# A nanobody against a primase-like DNA-binding domain from Rhodovulum

The surface this nanobody covered lay on a primase-like DNA-binding domain-containing protein from Rhodovulum. It took in one face of a helix, the neighbouring strands and some loop residues, with lysines and arginines set around a small nonpolar patch. All structures and outcomes here were computed, and none was tested by experiment.

Target sequence: YREESDPVGAFLTESAIVTGAEADFIYSRELIEAFNFWLEDRGETRWGGRTVSNRLKQKASRWRHPHTGKSFIPAKRDATGYRGLRFTDEFAVRMADRRDHGGAGAPVAEPF

Starting nanobody: EVQLVESGGGLVQAGGSLRLSCVASGIITDDTAMAWYRQPPGNERDWVATILGDRTNYADSVKGRFTVSRDNAKNTLYLQMNSLEPEDTATYYCWDFDRDIWGQGTLVTVSS

Computed backbone of the complex, before any changes:
């Protein structure tokens, strides 16, 4: 039993790097599925996509790196997502391993 | 259905200024993430500026010259463009992140 006021914040702290770089981009769908994978890995129930999306947007509006001022922002490539954000290598490996070994996590979808 | 309509484009001499407007047919609030993109003739659509809450972000090529703002009472997003250069010639589009919709665009031509 866990009491936590900010699971999306915890997910980002553990699983992502805020680079502020134009080249770094995660699609909204990919980020939502990653968060739900992270929840399931902790024994938690998945959240609805709209709820996760709203919480991620709230984080983008408020968060800045304390030393660099870097942030991630809503953006559009061929689909919606966030710029200035990427997964840690460790988390990316965990997601890939879960998929390969029959985990319940969904694969990252190719965006349109 | 919400629609976005850009206006304010036109022909302007280098060094001049224009103010673009994007009127939404639905309600926009501080929680609505909105952005300006531009597509130069024969090129890809490039990010210009984003507004979410009181946070604004700008592409390096327009920092200090362009200002994005919003009037929620009028459901209108603005782009104030100063010190215009021929390289700013493009069709300018507004984008609503939450609804994932674009306006039809407004053409800005900067002559030397």
């Amino acid at each position: 039993y866990r009491e936590e006021s900010d699971p999306v914040g915890a997910f980002l702290t553990e699983s992502a790097i805020v680079t502020g770089a134009e080249a770094d981009f995660i699609y909204s769908r990919e980020l939502i599925e990653a968060f739900n994978f992270w929840l399931e890995d902790r024994g938690e129930t998945r959240w609805g996509g709209r709820t996760v999306s709203n919480r991620l947007k709230q984080k983008a509006s408020r968060w800045r790196h304390p030393h660099t001022g870097k942030s991630f922002i809503p953006a559009k490539r061929d689909a919606t997502g966030y710029r200035g954000l990427r997964f840690t290598d460790e988390f990316a490996v965990r997601m890939a391993d879960r998929r390969d070994h029959g985990g319940a996590g969904a694969p990252v979808a190719e965006p349109f | 259905e919400v629609q976005l309509v850009e206006s304010g484009g036109g022909l302007v001499q280098a060094g001049g200024s224009l103010r673009l407007s994007c009127v939404a047919s639905g309600i926009i609030t501080d929680d609505t993430a909105m952005a300006w993109y531009r597509q130069p003739p024969g090129n890809e659509r490039d990010w210009v500026a984003t507004i979410l809450g009181d946070r604004t972000n700008y592409a390096d090529s327009v920092k200090g010259r362009f200002t994005v703002s919003r009037d929620n009472a009028k459901n209108t997003l603005y782009l104030q463009m100063n010190s215009l250069e021929p390289e700013d010639t493009a069709t300018y589009y507004c984008w609503d992140f939450d609804r994932d919709i674009w306006g039809q665009g407004t053409l800005v031509t900067v002559s030397s």

Numbering runs sequentially along each chain, without an antibody scheme. At the start, the binder's CDR3 and framework lay across the target's strand from I73 to K76, while CDR1 and CDR2 reached the helix from K57 to R62. Each step was compared with the parent, the best design up to that point.

## 1. G53W

The binder's G53, in CDR2, had no steady contact with the target. After the swap to tryptophan, predicted affinity was higher, and the variant became the parent.

W53 packed on the target's Q58 and R62, probably helping by covering helix surface that glycine could not reach. The binder's W47 and D60 also picked up contacts with the target's E22.

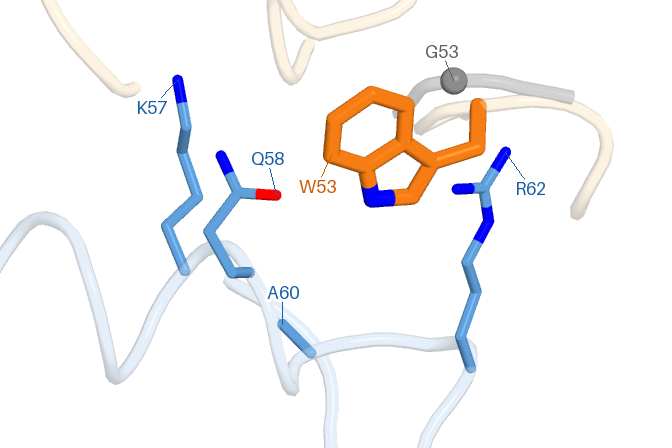
G53W near the target's K57, Q58, A60 and R62, with the old side chain in gray, the new one in orange and target residues in blue. Only one of the repeated predictions is pictured each time, with dashes for its possible hydrogen bonds; the text follows the consensus of the predictions, so the two can differ.

## 2. W95V

W95, in CDR3, rested against the target's A75 and K76. With valine introduced, the prediction was a severe impairment, and the swap was dropped.

The variant had no reliable docked position. Valine is nonpolar too, but presumably much too short to replace a broad indole lying across the strand.

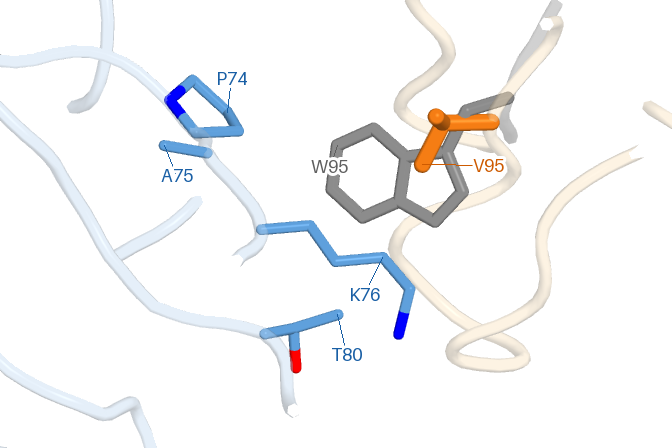
W95V with the target's P74, A75, K76 and T80.

## 3. T32D and F97S

T32, in CDR1, made no lasting contact, whereas F97, in CDR3, packed on the target's K57, P74, T80 and Y82. Set against the parent, the double variant came out ahead in predicted affinity, and both swaps were kept.

D32 still had no steady partner, and S97 touched only P74. CDR2, however, gained hydrogen bonds, from W53 to the target's S61 and from R55 to the backbone of its A60 and S61. The binder's D31 lost a backbone bond to the target's K57, and W47 and L52 lost some packing. The binder may have settled differently against the helix, but neither swap could be credited alone.

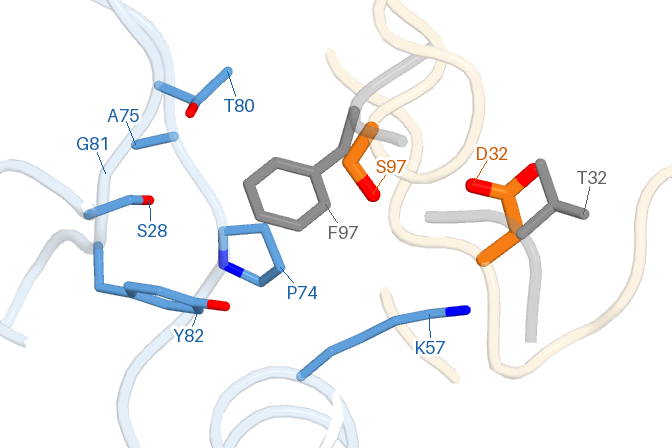
F97S and T32D, with target residues including K57, P74, T80 and Y82.

## 4. W53G and S97G

W53 now hydrogen-bonded to the side chain and backbone of the target's S61 and packed on R62, while S97 touched P74. With glycine at both positions, modelled binding was far weaker than the parent's, and the pair was discarded.

Neither glycine held a contact, and new packing by the binder's W47 and R55 did not compensate. Losing a hold on helix and strand together was the likely cause, though the two shares could not be separated.

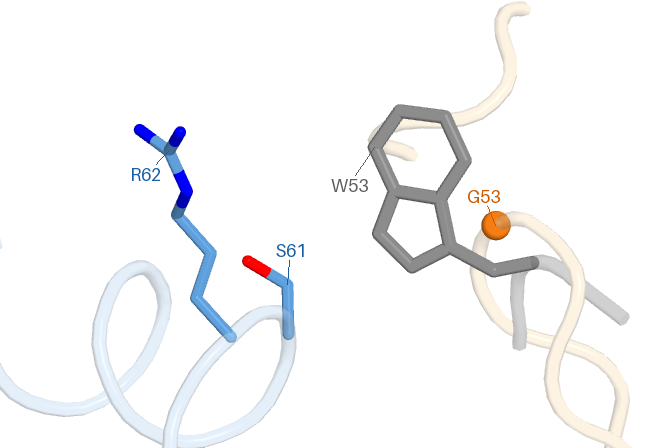
W53G with the target's S61 and R62.

## 5. D31N

D31, in CDR1, only grazed the target's S61. For the asparagine variant, the predicted strength of binding persisted at about the same level, so the parent stayed.

N31 grazed S61 just as lightly, suggesting that the charge here mattered little in this parent. The salt bridge from the binder's D98 to the target's K57 also disappeared, without an evident cost.

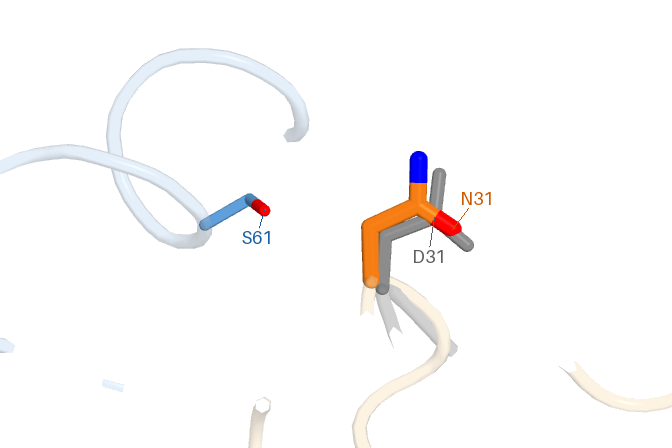
D31N beside the target's S61.

## 6. N57I

The binder's N57, in CDR2, lay against the target's I73. After N57I, computed affinity was essentially the same, and asparagine was retained.

Isoleucine packed on I73 as well. A nonpolar partner might seem better suited to that residue, but it reached nothing new, and either side chain apparently served.

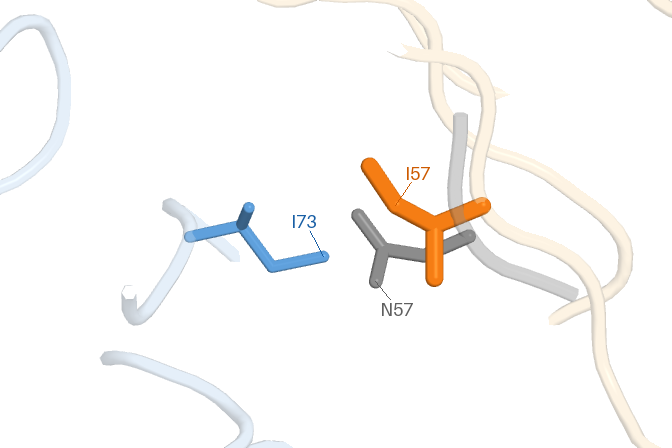
N57I beside the target's I73.

## 7. N57V and W95Y

The binder's N57 touched the target's I73, and W95 spanned its P74, A75 and K76. When valine and tyrosine were introduced together, the predicted verdict was a large impairment, and neither was carried forward.

No dependable pose emerged. Suspicion fell on W95Y, since position 57 had accepted isoleucine and position 95 had already proved sensitive. Tyrosine may cover too little of the strand, but it was not tested alone.

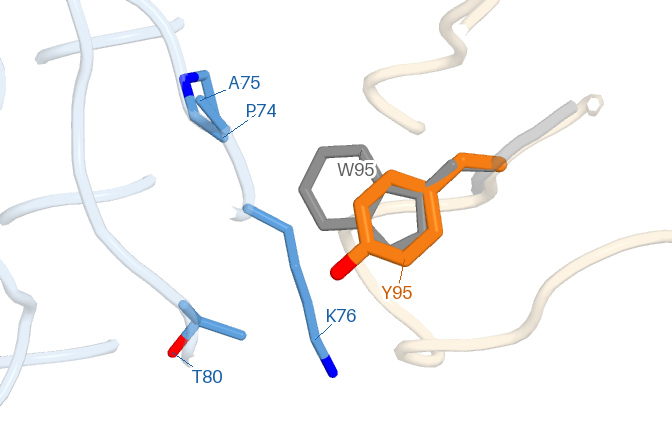
W95Y with the target's P74, A75, K76 and T80.

## 8. A59Y

A59, at the end of CDR2, brushed the target's E22. The predicted affinity of the tyrosine variant came out far behind the parent's, so alanine stayed.

Y59 packed on E22, and W53 added packing on the target's S61. But the binder's D60 lost its backbone hydrogen bond to E22, and S97 came away from the target's P74. The bulky ring may have nudged the binder out of its seat.

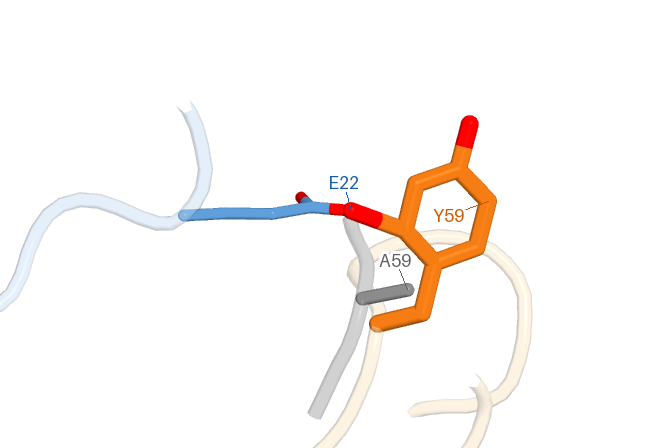
A59Y beside the target's E22.

## 9. S97V

S97, in CDR3, packed on the target's P74. Binding of the valine variant was predicted to be much weaker than the parent's, and the swap was rejected.

The complex could not be modelled with confidence. Size alone was an unlikely reason, since phenylalanine had fitted here earlier. Branching next to the backbone may have disturbed CDR3, though there were no contacts to confirm it.

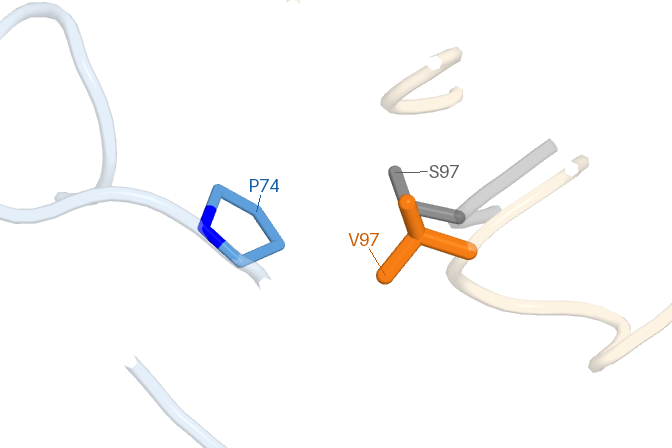
S97V beside the target's P74.

## 10. W53N

W53 hydrogen-bonded to the side chain and backbone of the target's S61 and leaned on R62. For the asparagine variant, the predicted strength of binding grew, and it became the parent.

N53 kept both bonds to S61 and gave up the packing on R62. The ring's bulk was apparently dispensable, and a compact amide may have met the serine more comfortably.

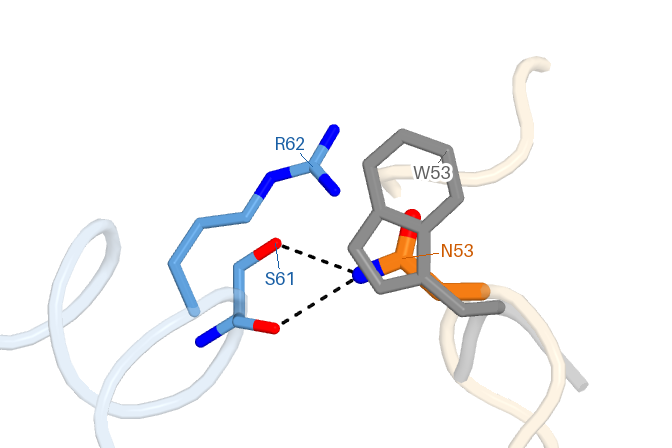
W53N with the target's S61 and R62.

## 11. D100T

D100, in CDR3, formed a salt bridge with the target's K76. After D100T, predicted affinity was far lower, and aspartate was retained.

T100 made only a glancing contact with the target's T80. Threonine is polar but uncharged, so the lysine's loss of its counter-charge was the likely explanation.

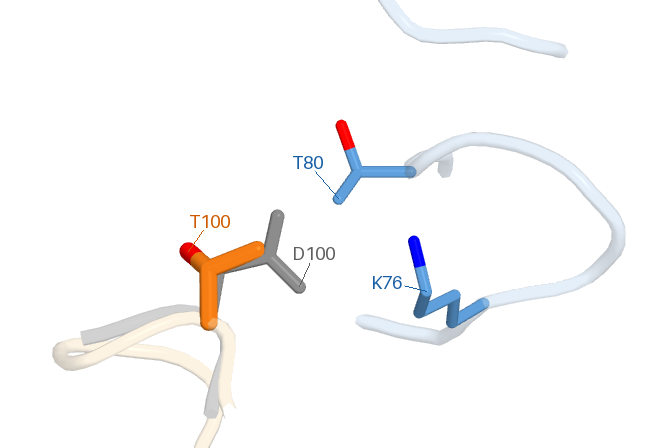
D100T with the target's K76 and T80.

## 12. N53Y

N53 held the target's S61 through side-chain and backbone hydrogen bonds. With tyrosine introduced, the prediction was an impairment, and the parent stood.

Y53 packed on S61 but made neither bond. Taken with glycine, tryptophan and asparagine, this suggested that filling the space helped, while a well-placed polar group in a small side chain helped more.

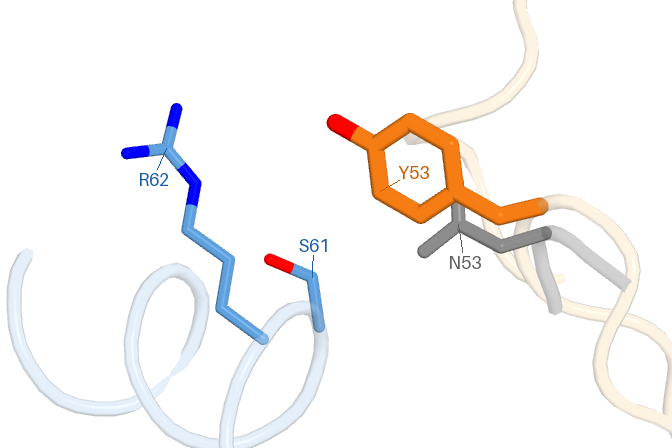
N53Y with the target's S61 and R62.

## 13. R55F

R55, in CDR2, hydrogen-bonded to the target's S71 and to the backbone of A60 and S61, and packed on R64 despite their like charges. The phenylalanine variant came out behind the parent in computed affinity and was set aside.

F55 kept only the packing on R64, and the binder's N53 lost a bond to S61. The hydrogen bonds seemed to be worth more than any relief from charge repulsion.

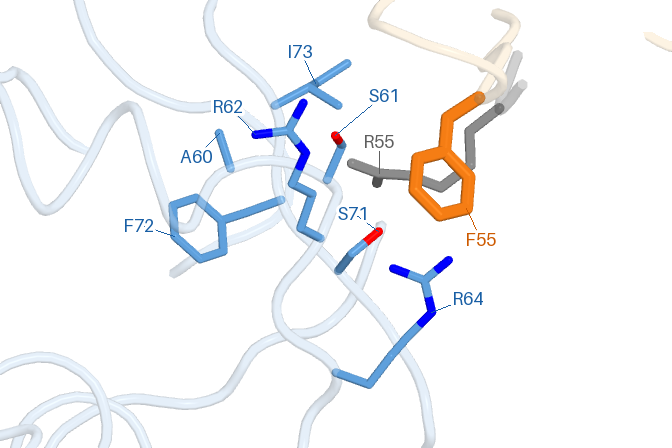
R55F with target residues including A60, S61, R64 and S71.

## 14. R55I

The same arginine, bonded to the target's A60, S61 and S71 and lying against R64, was swapped for isoleucine. Modelled binding was weaker than the parent's, so R55 stayed.

I55 scarcely reached the target's S61 and R64. The binder's L52 gained packing on the target's A60, but N53 again lost a bond to S61. With both nonpolar swaps having that effect, R55 probably also steadied its neighbour.

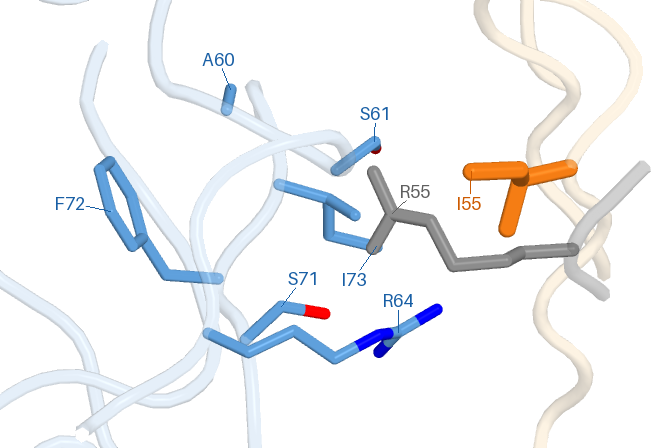
R55I with target residues including A60, S61, R64 and S71.

## 15. D100L

The binder's D100, paired with the target's K76, was swapped for leucine. The predicted strength of binding shrank sharply, and the swap was dropped.

No trustworthy pose was found. Leucine resembles aspartate in shape but has no charge, so this pointed, as threonine had, to a need for an acid opposite the lysine.

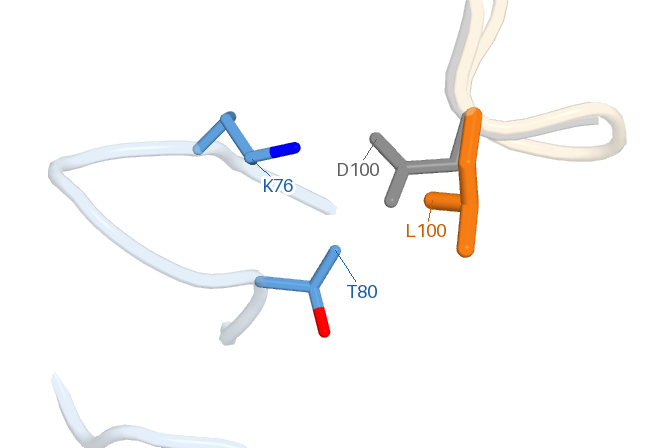
D100L, laid onto the parent's pose, with the target's K76 and T80.

## 16. S97G

S97, resting on the target's P74, was swapped for glycine, this time alone. After the swap, predicted affinity was lower, and serine was kept.

G97 made no steady contact. Serine's small touch on the proline seemed to count, and glycine may also have loosened the loop.

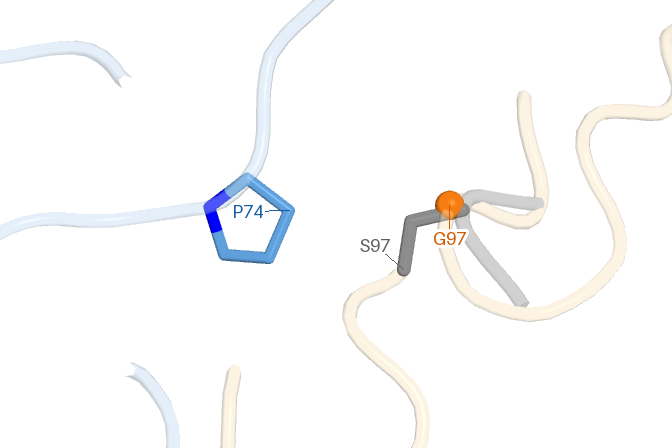
S97G beside the target's P74.

## The best design

The best design came from step 10 and differed from the start by T32D, G53N and F97S. It had a confidently modelled interface and was predicted to bind far better than the starting nanobody.

Final nanobody: EVQLVESGGGLVQAGGSLRLSCVASGIITDDDAMAWYRQPPGNERDWVATILNDRTNYADSVKGRFTVSRDNAKNTLYLQMNSLEPEDTATYYCWDSDRDIWGQGTLVTVSS

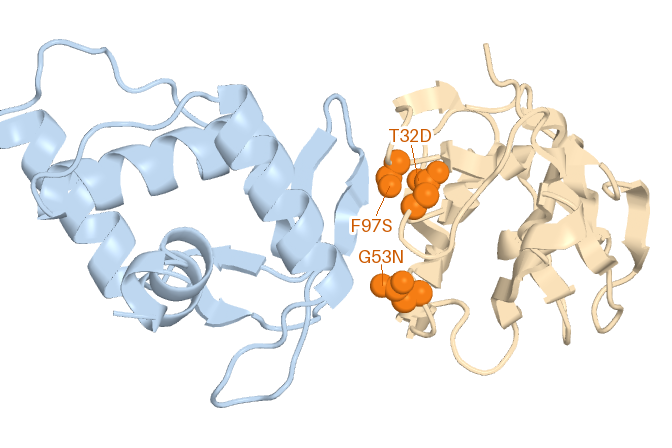
The whole final complex, with the target in pale blue, the binder in pale orange and the side chains that differ from the start as orange spheres.

## What this target wants from a binder

On the strand, the predictions favored a broad tryptophan at binder position 95, lying over the target's P74, A75 and K76, and an aspartate at 100 to pair with K76. The binder's Y37 and W102 also touched that lysine but were never varied. At 97, serine did better than glycine or valine, although its advantage over phenylalanine was never separated from T32D.

On the helix, they favored hydrogen bonding: asparagine at binder position 53 to the target's S61, and arginine at 55 to its A60, S61 and S71, even with R64 close by. Binder position 57 accepted asparagine or isoleucine. Position 31 tolerated asparagine in an earlier parent, though in the final model D31 bonded to the target's S61 and formed a salt bridge with R62.

The predictions argued against shrinking the binder's W95, removing the charge at 100, making 55 nonpolar, or putting tyrosine at 53 or 59. Added bulk paid off only where it replaced a glycine, and never where it displaced a hydrogen bond.